A nanobody against ribosomal protein S16, one change at a time

The starting design is a nanobody that sits against a largely helical face of 40S ribosomal protein S16 from Spirotrichea. Everything said here about structures and binding comes from computed predictions, with nothing measured.

The target: MESQKMVQCFGRKKNAVAVATCVKGKGIIRVNGRPLELVEPANLRIKLYEPILLVGGKQFKRVTMRIRVRGGGASNQIFAIRQAMAKALLAYYQKYEDEQSKRELKDLFLQYDRNLLVSDYRRCEPKKFGGKGARARYQKSYR

The starting nanobody: QVQLQESGGGLVQPGGSLRLSCAASGTIIREHNMGWYRQAPGKERELVASILKTGLLLYAESVEGRFTISRDNVKNTLYLQMNSLKPEDTAMYYCRDFDKRSWGQGTQVTVSS

Predicted structure:
Amino acid sequence: MESQKMVQCFGRKKNAVAVATCVKGKGIIRVNGRPLELVEPANLRIKLYEPILLVGGKQFKRVTMRIRVRGGGASNQIFAIRQAMAKALLAYYQKYEDEQSKRELKDLFLQYDRNLLVSDYRRCEPKKFGGKGARARYQKSYR
Amino acid sequence: QVQLQESGGGLVQPGGSLRLSCAASGTIIREHNMGWYRQAPGKERELVASILKTGLLLYAESVEGRFTISRDNVKNTLYLQMNSLKPEDTAMYYCRDFDKRSWGQGTQVTVSS
């Protein structure tokens, strides 16, 4: 009878979608079956570690995350994964830990990079929003 | 209390090199994730290099191949060797102990012709 603590969250950047499944664990994070250290491209790997470094690592050591990412280009996938990771940690703390710790983590993420938690998804916008999404790839190198 | 003190900044010509140092006290940097941030005027602070307690080295795309992060555990000092400096590297550089969530006061690096 193993742990039953689990949450699932989504991250998005344009056409890239990442789904993070977060369970109680000892800090293992995998993306499409690969350890975080081996996620490509290597030059954007530091972006994946930013949420972990920002919170000090201890909060991530209480969980195991399995992330599946699809769609979009490699850069957009990295940003989708970042968002999924941050959201999943917050959801885990909200559901299974205390609200004060969750608020502290949320404040850290928002102060550092608002896009960790804010989706590029435009649910309140018309589907025909300008029709110019194709060029955003070249100009959106979000950090 | 934790204190991080950066040094080694200065004015340098494009293509030059500098080595930044961050002397730490009240903490043991070997046991912590450490990093260097920089902040250019009018821009957000950005992480440029990190060394994890596991030994993993991480670099921002803009500095990969030119900067090297390292530490001396005997001196409890973090380093950033910066080679092939460019004008866009001009910034205040900050040392960070991620586990203690501590910042140094910063050291200015200016790259200009």

Numbering runs sequentially along each chain, without an antibody scheme, and residues are the nanobody's unless assigned to the target. In CDR2, Leu52, Leu56 and Leu58 gather around target Tyr49. Leu47 and Leu58 rest on target Ile46, while Asn33, Leu52 and Phe98 meet target Leu53. Hydrogen bonds join Tyr37 to target Tyr112, Glu61 to target Asn43, and Arg101 to the backbone of target Val55. This design is the current lead to begin with.

How does D99M compare with the current lead? It falls far short in predicted binding. Asp99, in CDR3, only grazes target Gly56, yet with methionine there the nanobody has no reliable placement. So light a contact does not explain the loss, though this position may need a polar or acidic group.

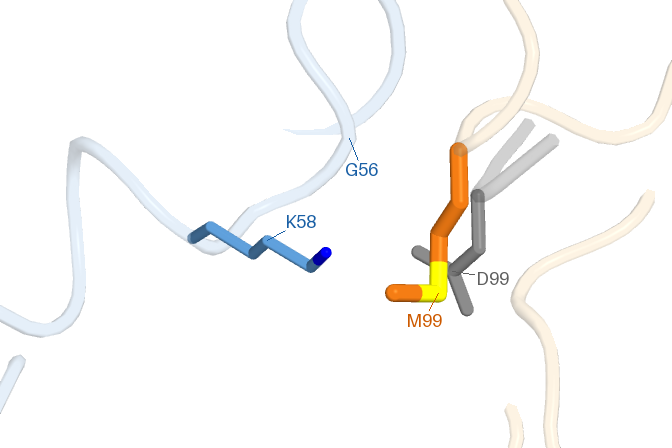
D99M near target Gly56 and Lys58, with the old side chain gray, the new one orange and target residues blue. Each close-up shows one of several predicted models, with close polar atoms joined by dashes; only those that persist from model to model count as bonds in the text.

Does F98V affect binding? It seems to: predicted binding weakens sharply. Phe98 lies against target Leu53 in the lead, and the valine design finds no convincing position. Valine branches right next to the backbone, which may suit this part of CDR3 poorly.

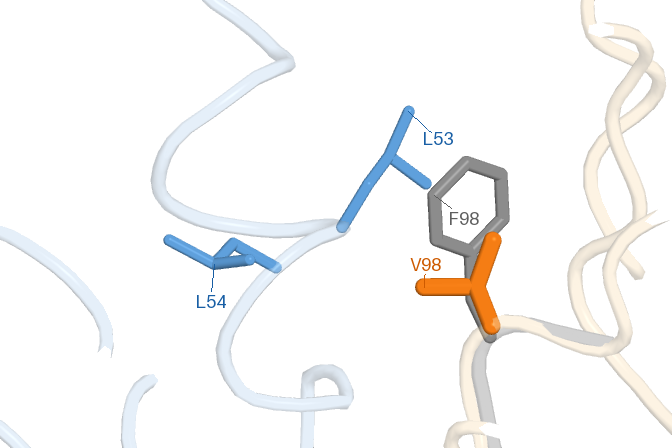
F98V laid onto the earlier pose, with target Leu53 and Leu54.

Is the nanobody improved by S50F? It appears not, as modelled binding is much worse. Ser50, in CDR2, just brushes target Leu53, and with phenylalanine the docking becomes uncertain. There may be no room for a ring here, even beside a hydrophobic surface.

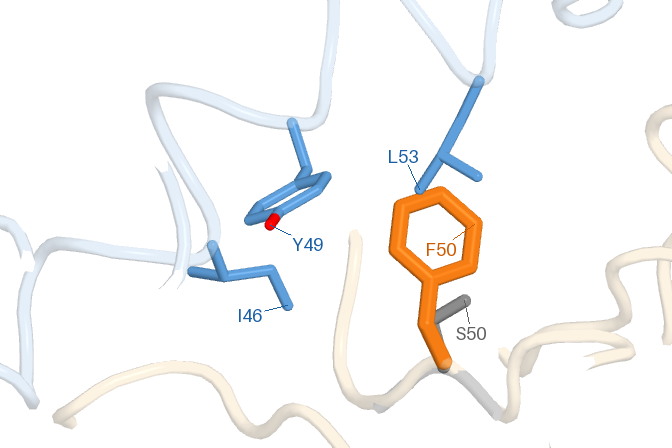
S50F laid onto the earlier pose, with target Ile46, Tyr49 and Leu53.

Are L52Q, F98Y and R101H together predicted to strengthen or weaken binding? To weaken it greatly, leaving no dependable pose. Leu52 against target Tyr49 and Leu53, Phe98 against that same leucine, and Arg101 bonded to the backbone of target Val55 are all replaced at once, so no single change can be blamed.

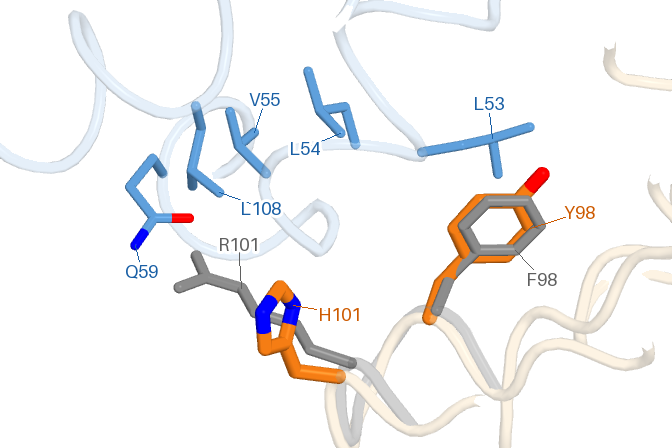
R101H and F98Y laid onto the earlier pose, with target Leu53, Leu54, Val55, Gln59 and Leu108.

Does L52Y count as a gain in binding? No, it is a large predicted loss. Leu52 nestles against target Tyr49 and Leu53, whereas the tyrosine design does not settle into a clear position. A longer, rigid ring with a polar tip probably fits this hydrophobic spot badly.

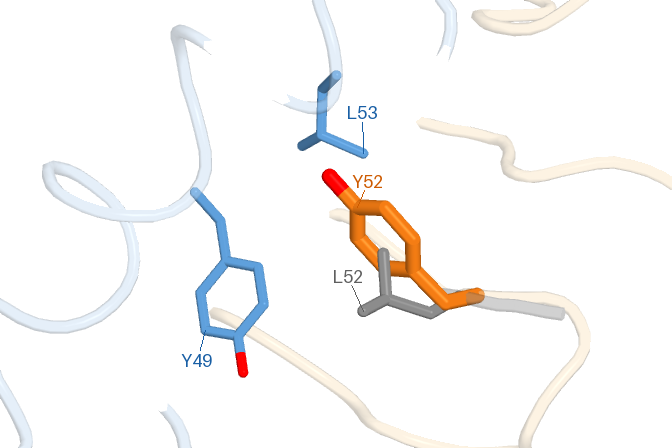
L52Y laid onto the earlier pose, with target Tyr49 and Leu53.

Is Y59G predicted to be an improvement on the current lead? Yes, and it becomes the new lead. Tyr59, in CDR2, skims target Asn43 and Ile46, and glycine does the same while also brushing target Ala42. Nearby, Glu61 trades its earlier hydrogen bond to target Asn43 for one between their backbones, and comes to rest on target Leu44. Glycine's flexibility may let this stretch settle differently.

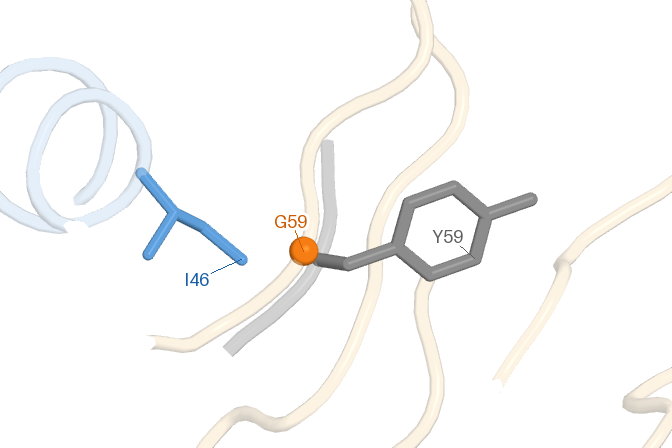
Y59G beside target Ile46.

How does H32D measure up to the current lead? It matches it closely in predicted binding. Neither histidine nor aspartate at this CDR1 position keeps any lasting contact with the target, which fits the neutral result. The lead keeps His32.

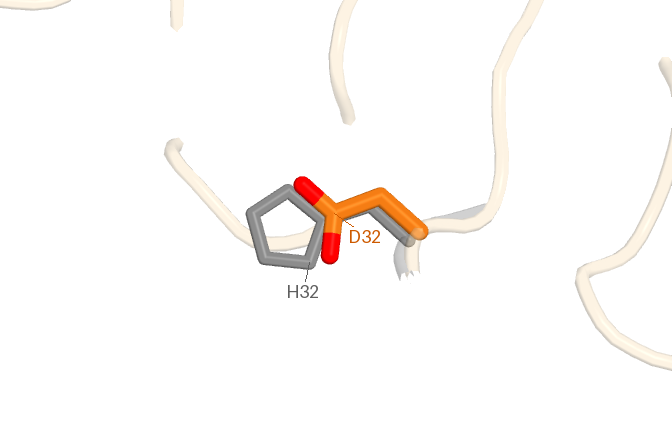
H32D, with no target residue close enough to draw.

Does F98S alter binding? It seems to: predicted binding improves, and this design takes over as the lead. Like phenylalanine, serine sits against target Leu53, but it also hydrogen-bonds to that residue's backbone, as Arg96 now does too. The Leu47 backbone bonds to target Tyr112 in place of Tyr37, and Glu61 recovers its earlier bond to target Asn43. Since valine fails here, the benefit probably comes from a small hydrogen-bond donor more than from simply removing bulk.

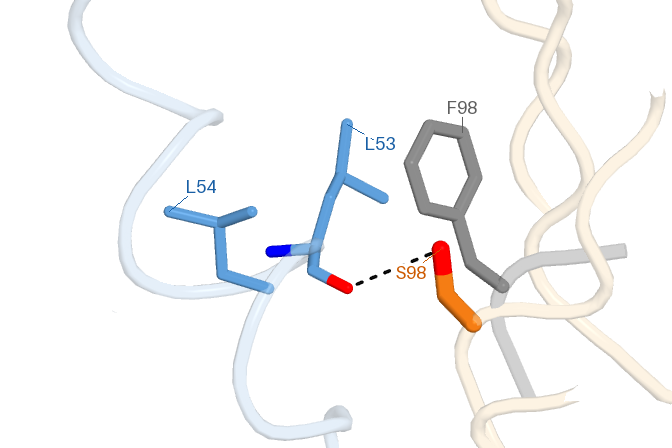
F98S beside target Leu53 and Leu54.

Do S50R, G59S and R101Q together improve the nanobody? It appears not: predicted binding drops steeply, and no trustworthy pose remains. In the lead, Ser50 and Gly59 touch the target only lightly, while Arg101 bonds to target Gln59 and the Val55 backbone and leans on target Leu108. Shortening that arginine or crowding position 50 could each be costly, but this design cannot separate the effects.

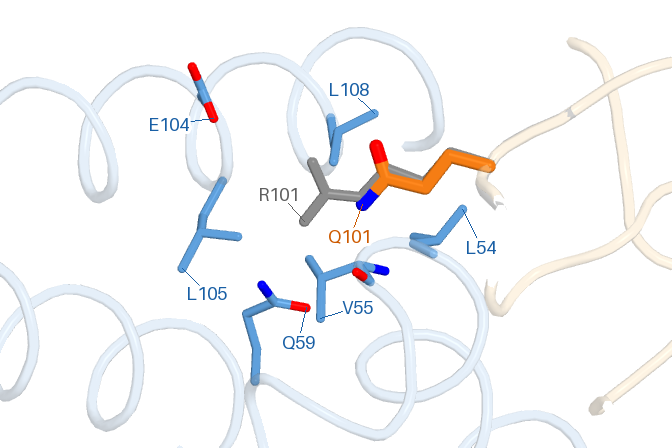
R101Q laid onto the earlier pose, with target Leu54, Val55, Gln59, Glu104, Leu105 and Leu108.

Is L56F expected to strengthen or weaken binding? To weaken it, by a lot. Leu56 rests on target Tyr49, but phenylalanine holds no stable contact. Leu58 also loses target Arg45, Glu61 loses target Leu44, and Asp99 loses a hydrogen bond to the backbone of target Gly57. The ring seems unable to take leucine's place, with effects across the interface.

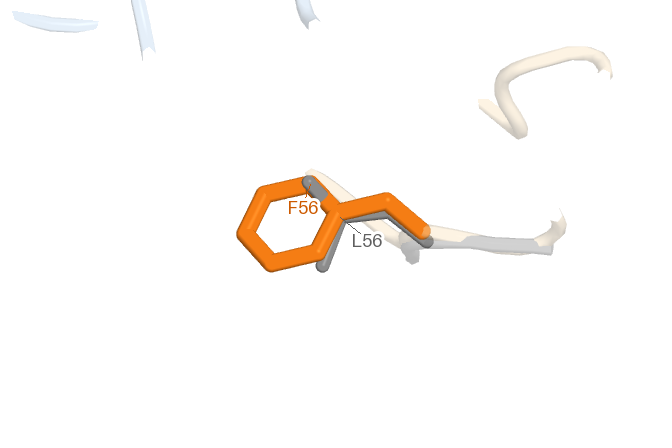
L56F with the old binder laid onto the new pose and no target residue close enough to draw.

Should L58I be considered a gain? No, it loses heavily in predicted binding. Leu58 spans target Arg45, Ile46 and Tyr49, and isoleucine keeps only the latter two. Leu52 and Leu56 both come away from target Tyr49, and Glu61 from target Leu44. The two side chains are isomers, so shape is the likely cause: moving the branch appears to unsettle the whole leucine cluster.

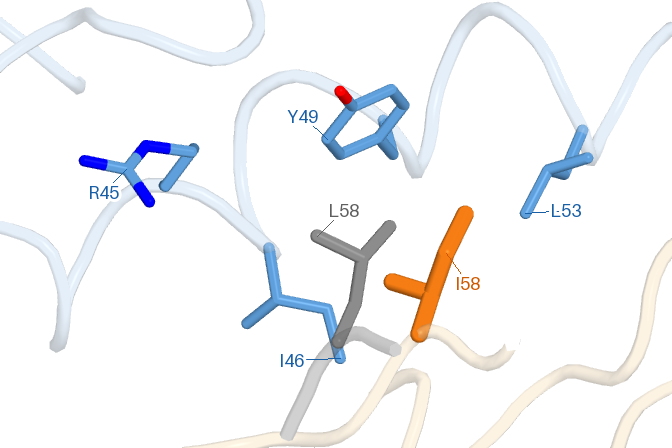
L58I among target Arg45, Ile46, Tyr49 and Leu53.

Does L56A come out ahead of the current lead? No, it is a predicted step backward, though a smaller one than L56F. Alanine gives up the contact with target Tyr49, probably because it is too short. Leu58, Glu61 and Asp99 lose the same contacts as with phenylalanine, and Arg101 newly resting on target Val55 does not compensate. Leucine looks well sized for this spot.

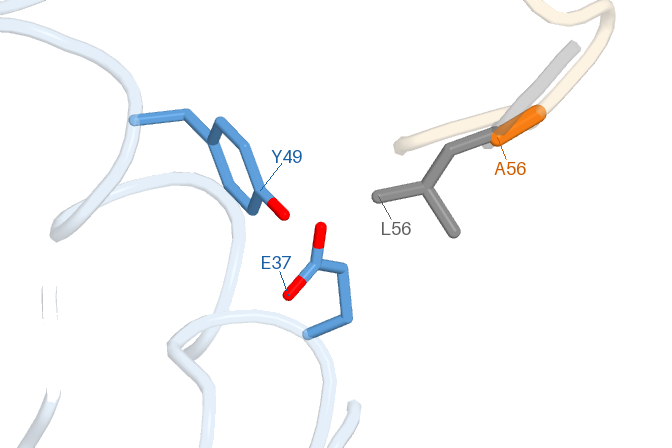
L56A with target Glu37 and Tyr49.

How does a design with H32D, G59Y and D99E compare with the current lead? It outperforms it in predicted binding, and all three changes carry forward. Asp32 stays clear of the target, and the restored Tyr59 skims target Asn43 and Ile46 as glycine did. Where Asp99 bonded to the backbone of target Gly57, the longer Glu99 bonds to the backbones of target Gly57 and Lys58 and lies against target Gly56. Glu61 loses its contact with target Leu44, and Arg101 its bond to target Gln59. Glutamate's reach is a plausible source of the gain, but D99E is never tested alone.

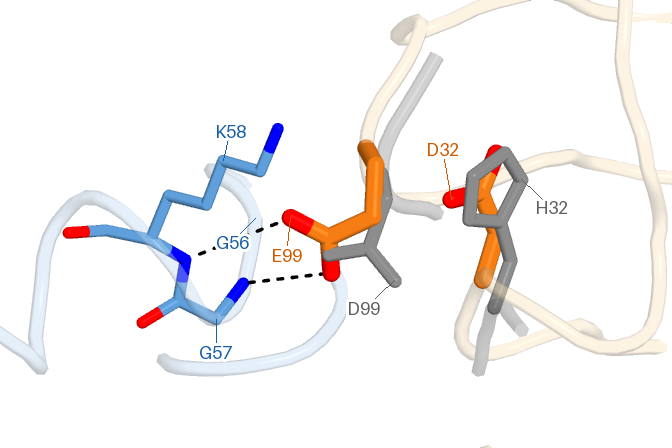
D99E and H32D, with target Gly56, Gly57 and Lys58.

Does N33D make a difference to binding? It doesn't appear to in the predictions. Asparagine and aspartate at this CDR1 position both lie against target Leu53, and their similar shape may matter more than their charge. Asn33 stays.

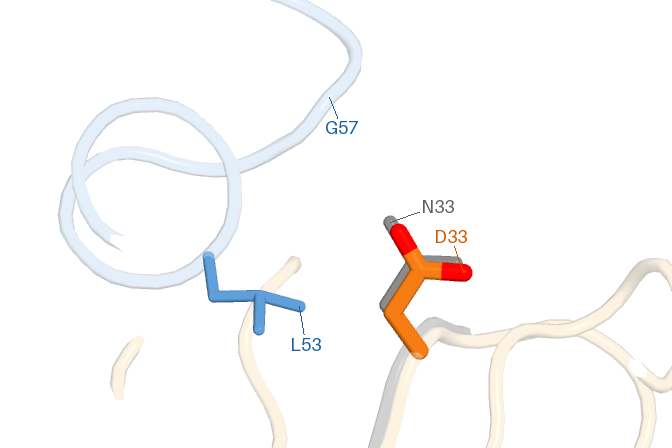
N33D near target Leu53 and Gly57.

Is the current lead improved by S98D? It appears not, since computed binding worsens drastically. Ser98 touches target Leu53 and bonds to its backbone, while the aspartate design has no credible placement. A carboxylate cannot donate a hydrogen bond, and it is probably unwelcome beside a backbone carbonyl and a leucine.

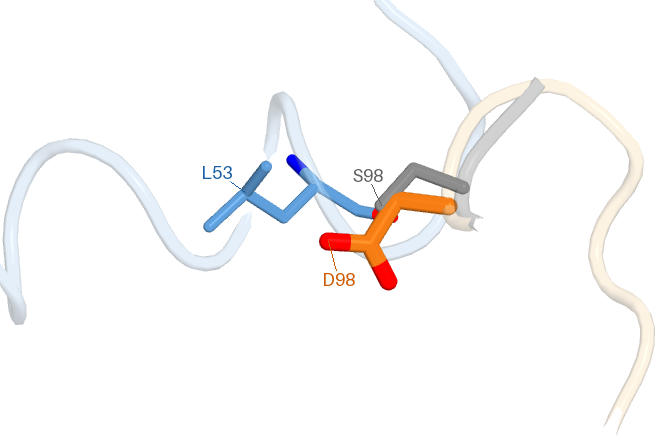
S98D laid onto the earlier pose, with target Leu53.

Is R96L predicted to strengthen or weaken binding? To weaken it severely. Arg96, in CDR3, bonds to the backbones of target Leu53 and Leu54 and lies along the latter. Leucine merely grazes target Leu53, apparently lacking both the reach and the donor groups that this site uses.

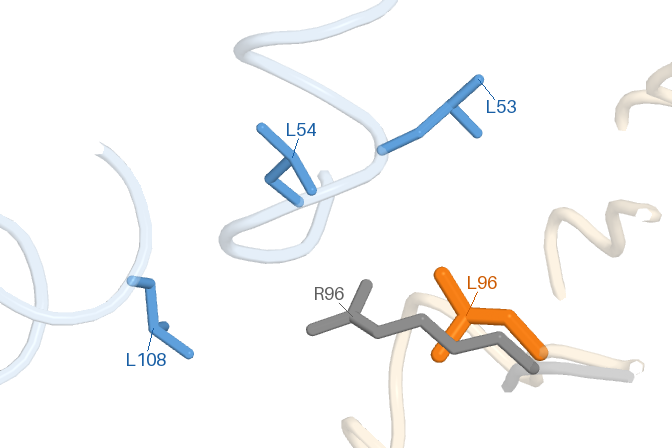
R96L with target Leu53, Leu54 and Leu108.

Does R96Y gain binding? No, it is predicted to lose some, though less than R96L. Tyrosine keeps the contact and backbone bond with target Leu54, which Tyr37 now touches too, but drops arginine's bond to target Leu53. Its hydroxyl seems to replace only part of what arginine offers, so Arg96 stays.

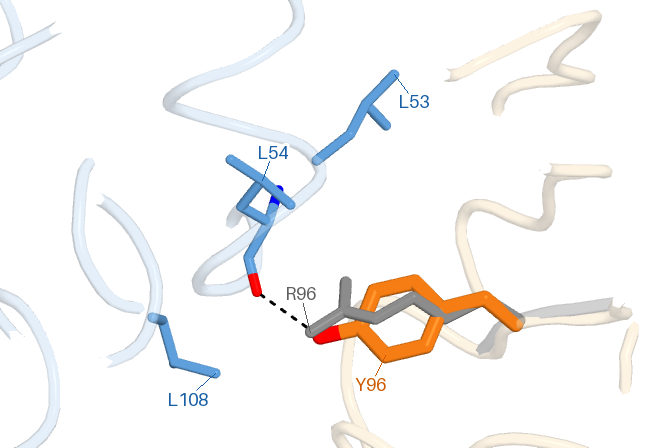
R96Y with target Leu53, Leu54 and Leu108.

The best design overall carries H32D, F98S and D99E, with tyrosine back at position 59. It is predicted to bind far better than the starting nanobody, and its interface is modelled with confidence.

The final nanobody: QVQLQESGGGLVQPGGSLRLSCAASGTIIREDNMGWYRQAPGKERELVASILKTGLLLYAESVEGRFTISRDNVKNTLYLQMNSLKPEDTAMYYCRDSEKRSWGQGTQVTVSS

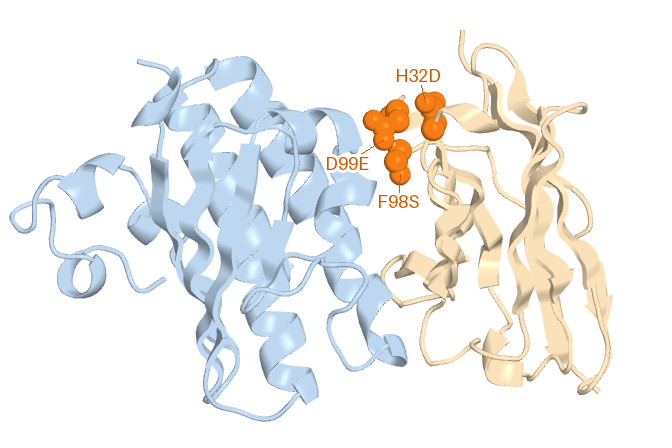
The final complex, with the target pale blue, the nanobody pale orange and the side chains that differ from the start as orange spheres.

The predictions favor a closely fitted hydrophobic patch over target Ile46 and Tyr49, with leucine at positions 52, 56 and 58. Aromatic rings at 52 or 56, alanine at 56 and isoleucine at 58 all fare worse, and position 50 seems best kept small. Framework residues flank this patch, with Glu61 on target Asn43, and Tyr37 and Leu47 on target Tyr112. Glu44 sits near the like charge of target Asp113, a possible weakness that goes untested.

In CDR3, the predictions favor polar side chains that reach the target's backbone from Leu53 to Lys58, where the helix ends and turns. That means arginine at 96, serine at 98 and an acidic residue at 99, glutamate in the best design. Arg101 bonds to the backbone of target Val55 and forms a salt bridge with target Glu104, though it is never changed alone. The substitutions to avoid here are leucine or tyrosine at 96, valine or aspartate at 98, and methionine at 99. Positions 32 and 33 accept aspartate with little predicted effect.